The binding site on this bacterial DUF433 domain-containing protein posed a problem of mixed chemistry: aromatic and aliphatic side chains lay among acidic and basic ones, so a binder had to cover nonpolar surface while accommodating the neighboring charges.

Target sequence: MARHSLNLPKQLKQQAETWAQQQGVSLNQFILWAISEKMERLENQLDDPRFPHVAYQRGVAGQLTPKIRDTNIRVQTIVIAHRDWKLSHAQIAEDYDLTDIQVRDAWAFYQAHRDEIDAVITEEEILEQTRA

Starting minibinder, 69 residues: MSELERKIEAFVNRILDESGGKAKIDNATPEISREVLRLSRELGMERSEVAKELLAAWKRIYAEWKRAQ

Structure prediction before any mutation:
């Protein structure tokens, strides 16, 4: 568990303590809950409604990464498999246990967000090479 | 076992060992892409052929690796 000291304005602290008491939780628990809700709201603001099967989720390094909703499969994984490995959308769906709609949505998302996804793919390939 | 299958098994076991079993086909994508390209060049095979064999073998090799822990 990481520890961090917060500088809370007096009025805000008192209000948060009152609400936490009413909810039956500690101030620490109330703050953790509020942070989680804020992060969820920010992630939802990034989602592109044209592609309902794609959602931004925090990746391993904490950055927001477009993934197939409710999975840990990134959009860039679909891109690499189709573009670089030459797998059809149907084969990708089978190999990753996804529906055809999920794969098509990820590919369509890529076409609309090409610069973002290409940049991430290139950056990760460079980092892997320098790590060797 | 074919030469391709042996190299795939060695690669996947190494990745699983290095990650303590946390590596997933998705979060190993940059390294997997590099290995697919390397094997394609070394064995004179299409990238799609190597990729299909690696993806097909991943679940089996993971299950065997996990049981050996």
């Amino acid at each position: 568990m990481a520890r961090h000291s917060l500088n809370l304005p007096k009025q805000l602290k008192q209000q948060a303590e009152t609400w936490a008491q009413q909810q039956g939780v500690s101030l620490n628990q109330f703050i953790l809950w509020a942070i989680s809700e804020k992060m969820e709201r920010l992630e939802n603001q990034l989602d592109d409604p044209r592609f309902p099967h794609v959602a931004y989720q925090r990746g391993v390094a904490g950055q927001l990464t477009p993934k197939i909703r409710d999975t840990n499969i990134r959009v860039q994984t679909i891109v690499i498999a189709h573009r670089d490995w030459k797998l059809s959308h149907a084969q990708i769906a089978e190999d990753y246990d996804l529906t055809d709609i999920q794969v098509r949505d990820a590919w369509a998302f890529y076409q609309a967000h090409r610069d973002e996804i290409d940049a991430v793919i290139t950056e990760e390939e460079i980092l892997e090479q320098t790590r060797a | 076992m074919s030469e391709l299958e042996r190299k795939i098994e060695a690669f996947v076991n190494r990745i699983l060992d290095e990650s303590g079993g946390k590596a997933k086909i998705d979060n190993a994508t940059p390294e997997i892409s590099r290995e697919v390209l390397r094997l394609s060049r070394e064995l004179g095979m299409e990238r799609s052929e190597v990729a299909k064999e690696l993806l097909a073998a991943w679940k089996r090799i993971y299950a065997e690796w996990k049981r050996a822990q």

All structures and effects on binding were computed, and none was measured.

## Variant 1: A51I

A51, in binder helix 3, packed against target W85. Replacing it with isoleucine was predicted to impair binding. The variant could not be placed reliably on the target, possibly because the larger, branched side chain did not fit against the tryptophan.

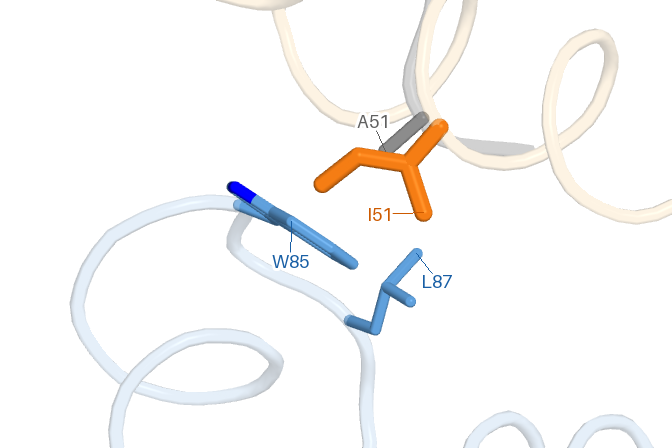
A51I overlaid on the parent pose near target W85 and L87, with the old side chain gray, the new one orange and target residues blue. Only one of the repeated predictions is pictured each time, with dashes for its possible hydrogen bonds; the description keeps to bonds found in a majority of the models.

## Variant 2: L55F

One turn along helix 3, L55 contacted target W85, D95 and Y96. With phenylalanine here, predicted binding was weaker. No dependable pose emerged, and a rigid ring may have suited this space less well than leucine.

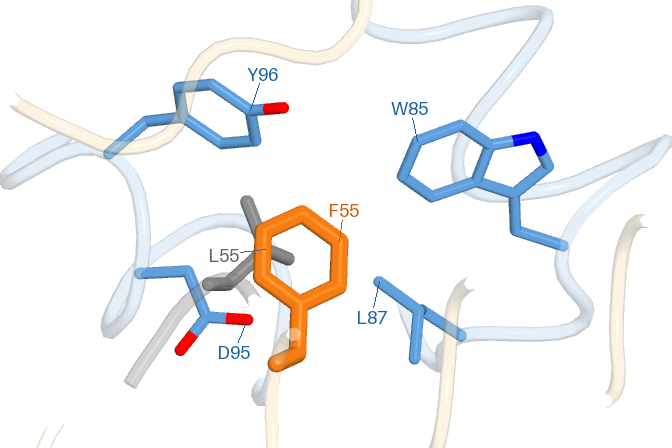
L55F with target W85, L87, D95 and Y96.

## Variant 3: L55A

The same leucine, lying against target W85, D95 and Y96, was shortened to alanine. This variant was predicted to bind worse, and its placement was uncertain. A methyl group probably could not cover the aromatic surface that leucine reached.

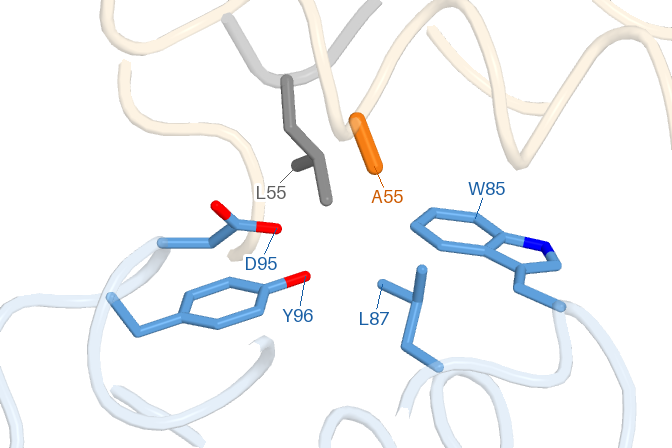
L55A beside target W85, L87, D95 and Y96.

## Variant 4: A51T

Threonine replaced the binder alanine resting on target W85. The mutation was predicted to diminish binding and left the pose unresolved. Like isoleucine, threonine branches at its β carbon, which suggested crowding close to the backbone.

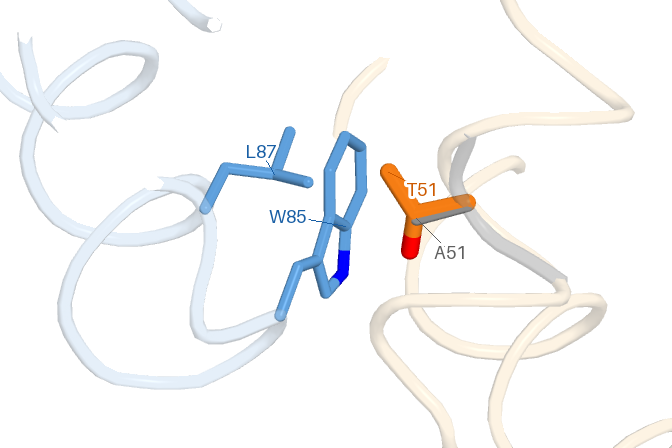
A51T overlaid on the parent pose near target W85 and L87.

## Variant 5: L55P

Proline was substituted for L55, which touched target W85, D95 and Y96. Predicted binding weakened, with no reliable pose. Proline lacks a backbone NH and may have distorted helix 3 as well as removing the leucine's packing.

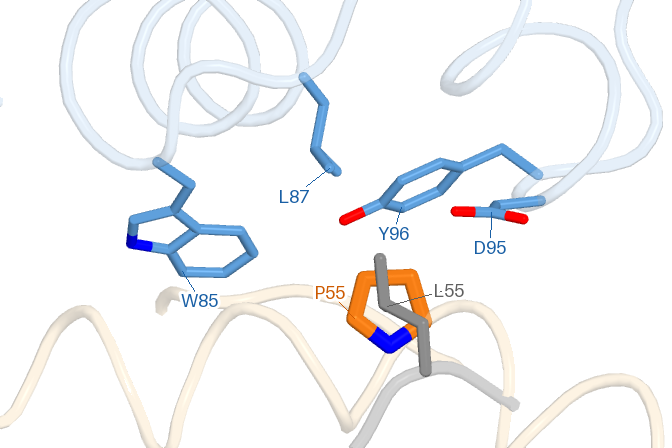
L55P near target W85, L87, D95 and Y96.

## Variant 6: D26A

In binder helix 2, D26 packed against target I73, formed a salt bridge with R74 and hydrogen-bonded to T77. Mutation to alanine was predicted to improve binding greatly, and this variant became the parent sequence.

The binder shifted, bringing A26 onto target Y96, T29 onto target T77 and Y96, and S33 onto target W85. Binder P30 left target E124 and E128, and binder R34 lost its salt bridge to E128. Despite its polar contacts, the aspartate may have prevented helix 2 from settling against the aromatic residues, where burying a charge would be costly.

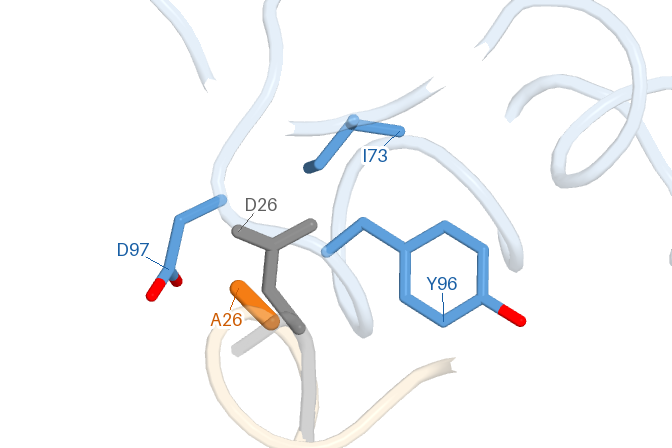
D26A with target I73, Y96 and D97, the previous binder overlaid on the new pose.

## Variant 7: R47Y

In the shifted pose, R47 of binder helix 3 formed salt bridges with target D84 and E125. Tyrosine at this position made predicted binding much weaker. No trustworthy pose was available to explain this, although the bulky, rigid ring may have been hard to accommodate.

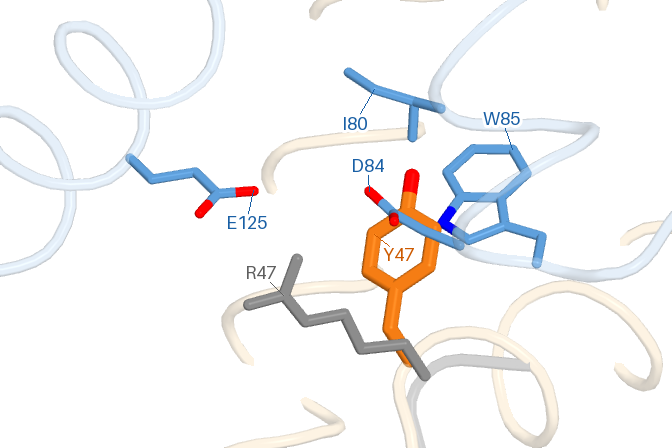
R47Y overlaid on the parent pose near target I80, D84, W85 and E125.

## Variant 8: T29A

Binder T29, which lay against target T77 and Y96, was changed to alanine. Predicted binding was stronger, and the mutation joined D26A in the parent sequence. A29 retained only the Y96 contact. The smaller side chain may have eased crowding or stabilized helix 2, since alanine favors helices more than threonine does.

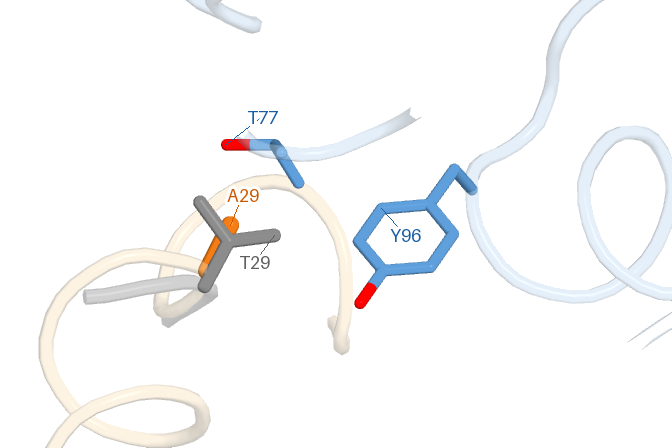
T29A with target T77 and Y96.

## Variant 9: I32W

I32 in helix 2 contacted target W85. With tryptophan in its place, the design was predicted to bind far worse and had no well-defined pose. The large indole probably could not fit where both binder helices already converged on W85.

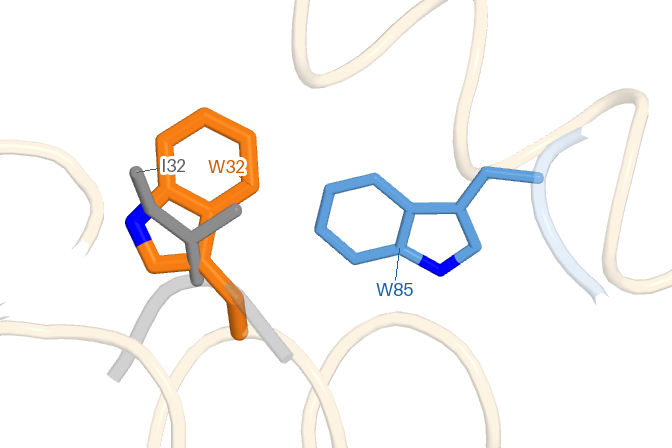
I32W beside target W85.

## Variant 10: V36I

Binder V36, another neighbor of target W85, was lengthened by one carbon to isoleucine. This was predicted to impair binding. I36 still touched W85, but binder I32 no longer did, suggesting that the added bulk disturbed the shared packing.

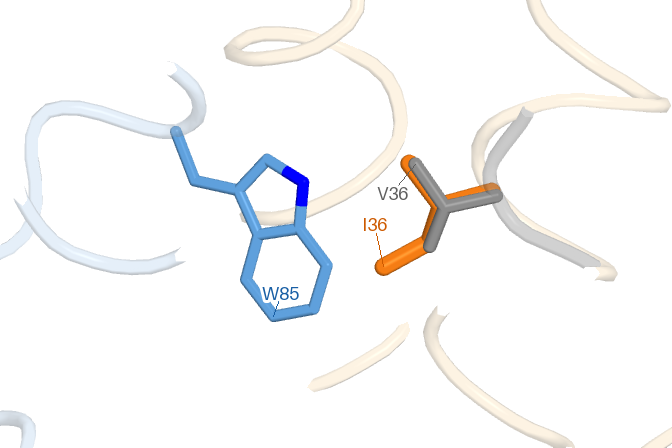
V36I beside target W85.

## Variant 11: R47L

Leucine replaced the binder arginine that paired with target D84 and E125. Predicted binding was essentially unchanged, and the parent sequence was kept. L47 only grazed target D84 and W85. The salt bridges therefore appeared dispensable, making their loss an unlikely explanation for the tyrosine result.

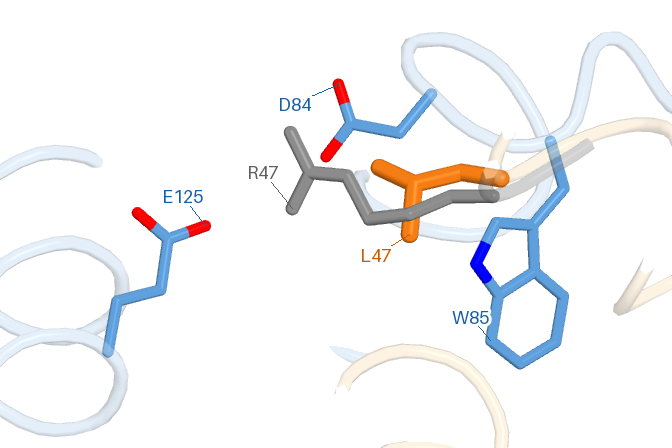
R47L with target D84, W85 and E125.

## Variant 12: A26I

Binder A26, resting on target Y96, was enlarged to isoleucine. The variant was predicted to bind worse, although I26 reached both I73 and Y96 of the target. The contacts did not explain the decline, but a small residue may have let helix 2 sit more favorably.

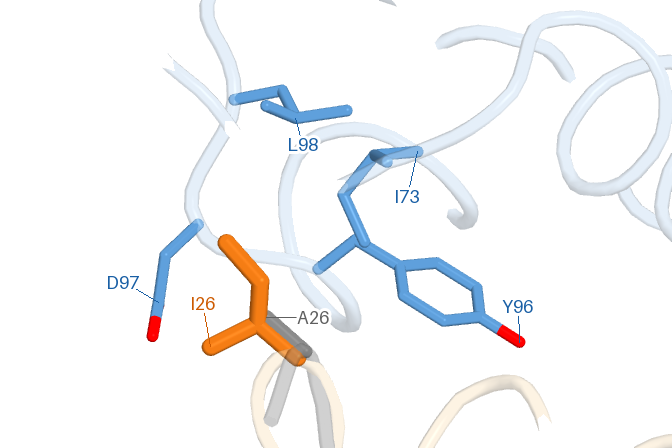
A26I with target I73, Y96, D97 and L98.

## Variant 13: I25P

I25 in helix 2 packed against target D95 and Y96. Proline here was predicted to diminish binding. P25 kept only the Y96 contact, and binder K59 lost its salt bridge to target D95. Reduced packing or altered backbone geometry could have been responsible.

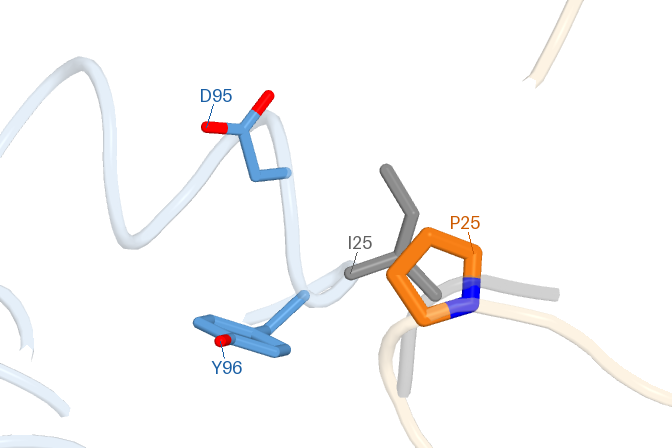
I25P near target D95 and Y96.

## Variant 14: K52M

K52 in helix 3, which lay against target L87, was exchanged for methionine. Predicted binding became weaker. M52 made only marginal contact with L87, so the more hydrophobic side chain apparently failed to reproduce the lysine's packing.

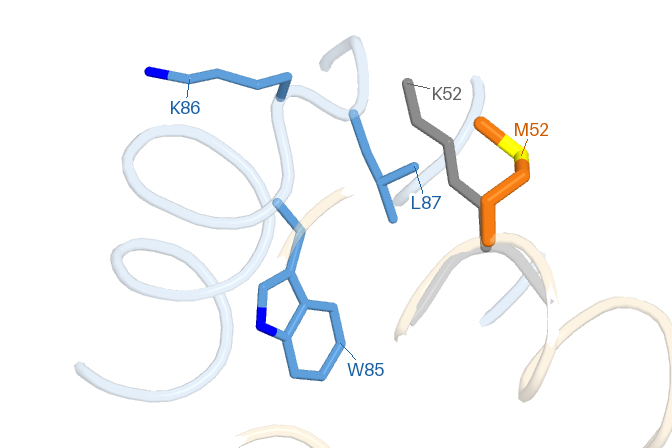
K52M with target W85, K86 and L87.

## Variant 15: S33E

Binder S33 touched target W85. Its replacement by glutamate was predicted to boost binding, and the mutation was carried forward with D26A and T29A.

E33 formed a salt bridge with target R74, hydrogen-bonded to T77 and packed against I80 and W85. The longer side chain probably served both kinds of surface, its methylenes covering nonpolar atoms while its carboxylate reached polar partners. These gains appeared to outweigh the nearby negative charge of target E124 and the loss of packing between binder I25 and target D95, and between binder R34 and target E128.

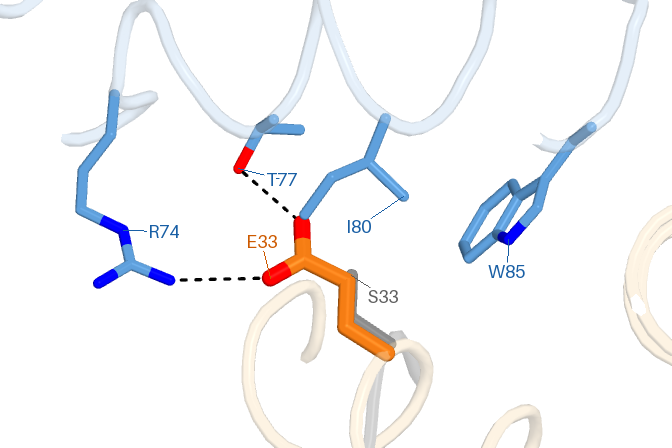
S33E with target R74, T77, I80 and W85.

## Variant 16: R47M

Binder R47, now salt-bridged only to target E125, was mutated to methionine. Predicted binding stayed about the same, and the mutation was not retained. M47 packed against target D84, while binder R34 regained contact with target E128. A positive charge again seemed unnecessary at position 47.

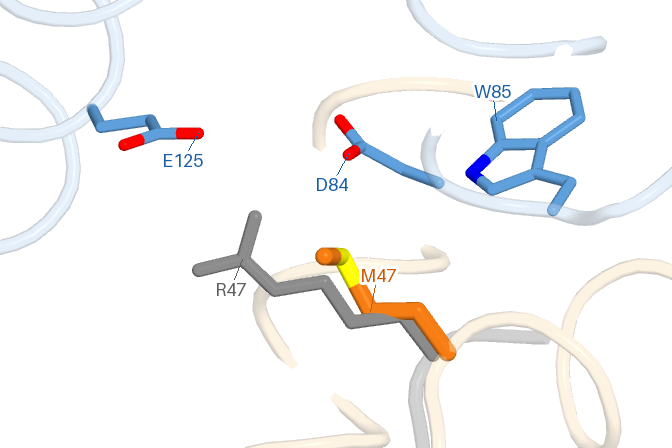
R47M near target D84, W85 and E125.

## Variant 17: A51V

Valine took the place of binder A51 against target W85. The result was weaker predicted binding. V51 maintained the contact, but binder K52 separated from target L87 and binder L55 from W85. The added bulk likely displaced helix 3, consistent with the isoleucine and threonine results.

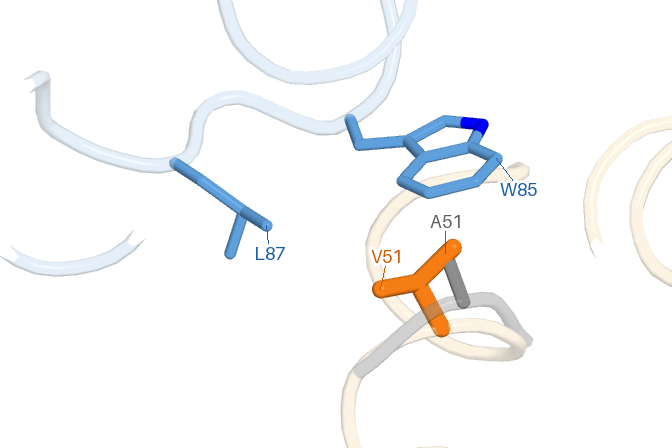
A51V with target W85 and L87.

## Variant 18: P30Y

P30 in helix 2, which only brushed target R74, was changed to tyrosine. There was no appreciable effect on predicted binding, so proline stayed. Y30 lightly touched target R74 and E124, and binder R34 formed a salt bridge with target E128. The position was probably too peripheral to matter much.

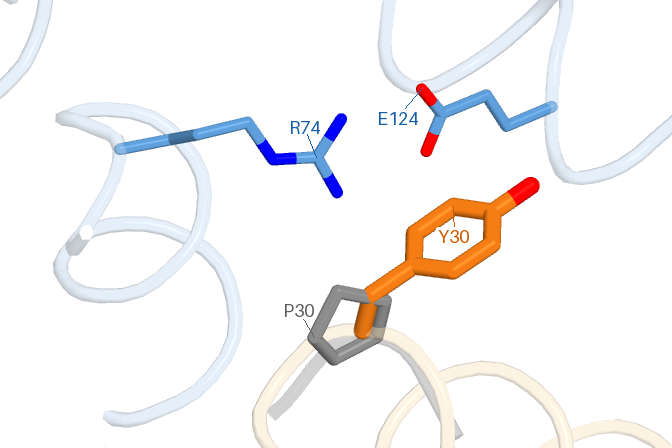
P30Y near target R74 and E124.

## Variant 19: S48L

S48 in helix 3 contacted target W85 and K86. The leucine variant was predicted to bind about as well as the parent sequence and was not adopted. L48 touched the same residues, suggesting that its extra carbons added little useful packing.

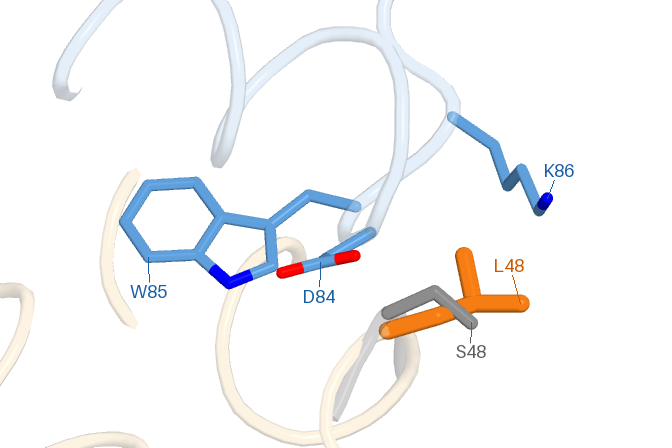
S48L with target D84, W85 and K86.

## Final design and site preferences

The best design carried D26A/T29A/S33E. It was predicted to bind far better than the starting design, with a confidently modelled interface.

Final sequence: MSELERKIEAFVNRILDESGGKAKIANAAPEIEREVLRLSRELGMERSEVAKELLAAWKRIYAEWKRAQ

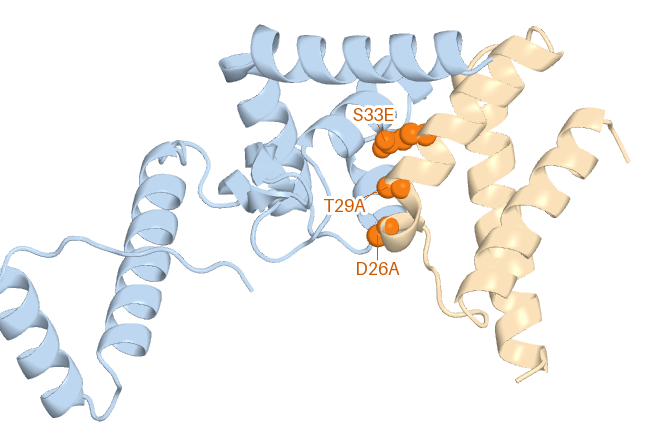
The final complex, with the target pale blue, the binder pale orange and side chains that differ from the start as orange spheres.

The predictions favored a close nonpolar fit around target W85, supplied by binder I32, V36, A51 and L55. Every replacement tried at these positions weakened predicted binding. Alanine was preferred to larger, β-branched residues at 51, and leucine to phenylalanine, alanine or proline at 55. Near target Y96, the favored binder residues were isoleucine at 25 and alanine at 26 and 29.

The value of charge depended on its placement. An acidic side chain reaching target R74 and T77 was favored at binder position 33 but disfavored at 26. Lysine was preferred to methionine at 52, while the salt bridge from binder K59 to target D95 was not tested directly. Position 47 accepted arginine, leucine or methionine, and positions 30 and 48 each tolerated the larger residue tried. The predictions argued against added bulk in the core around target W85, tyrosine at binder position 47, and proline at 25 or 55.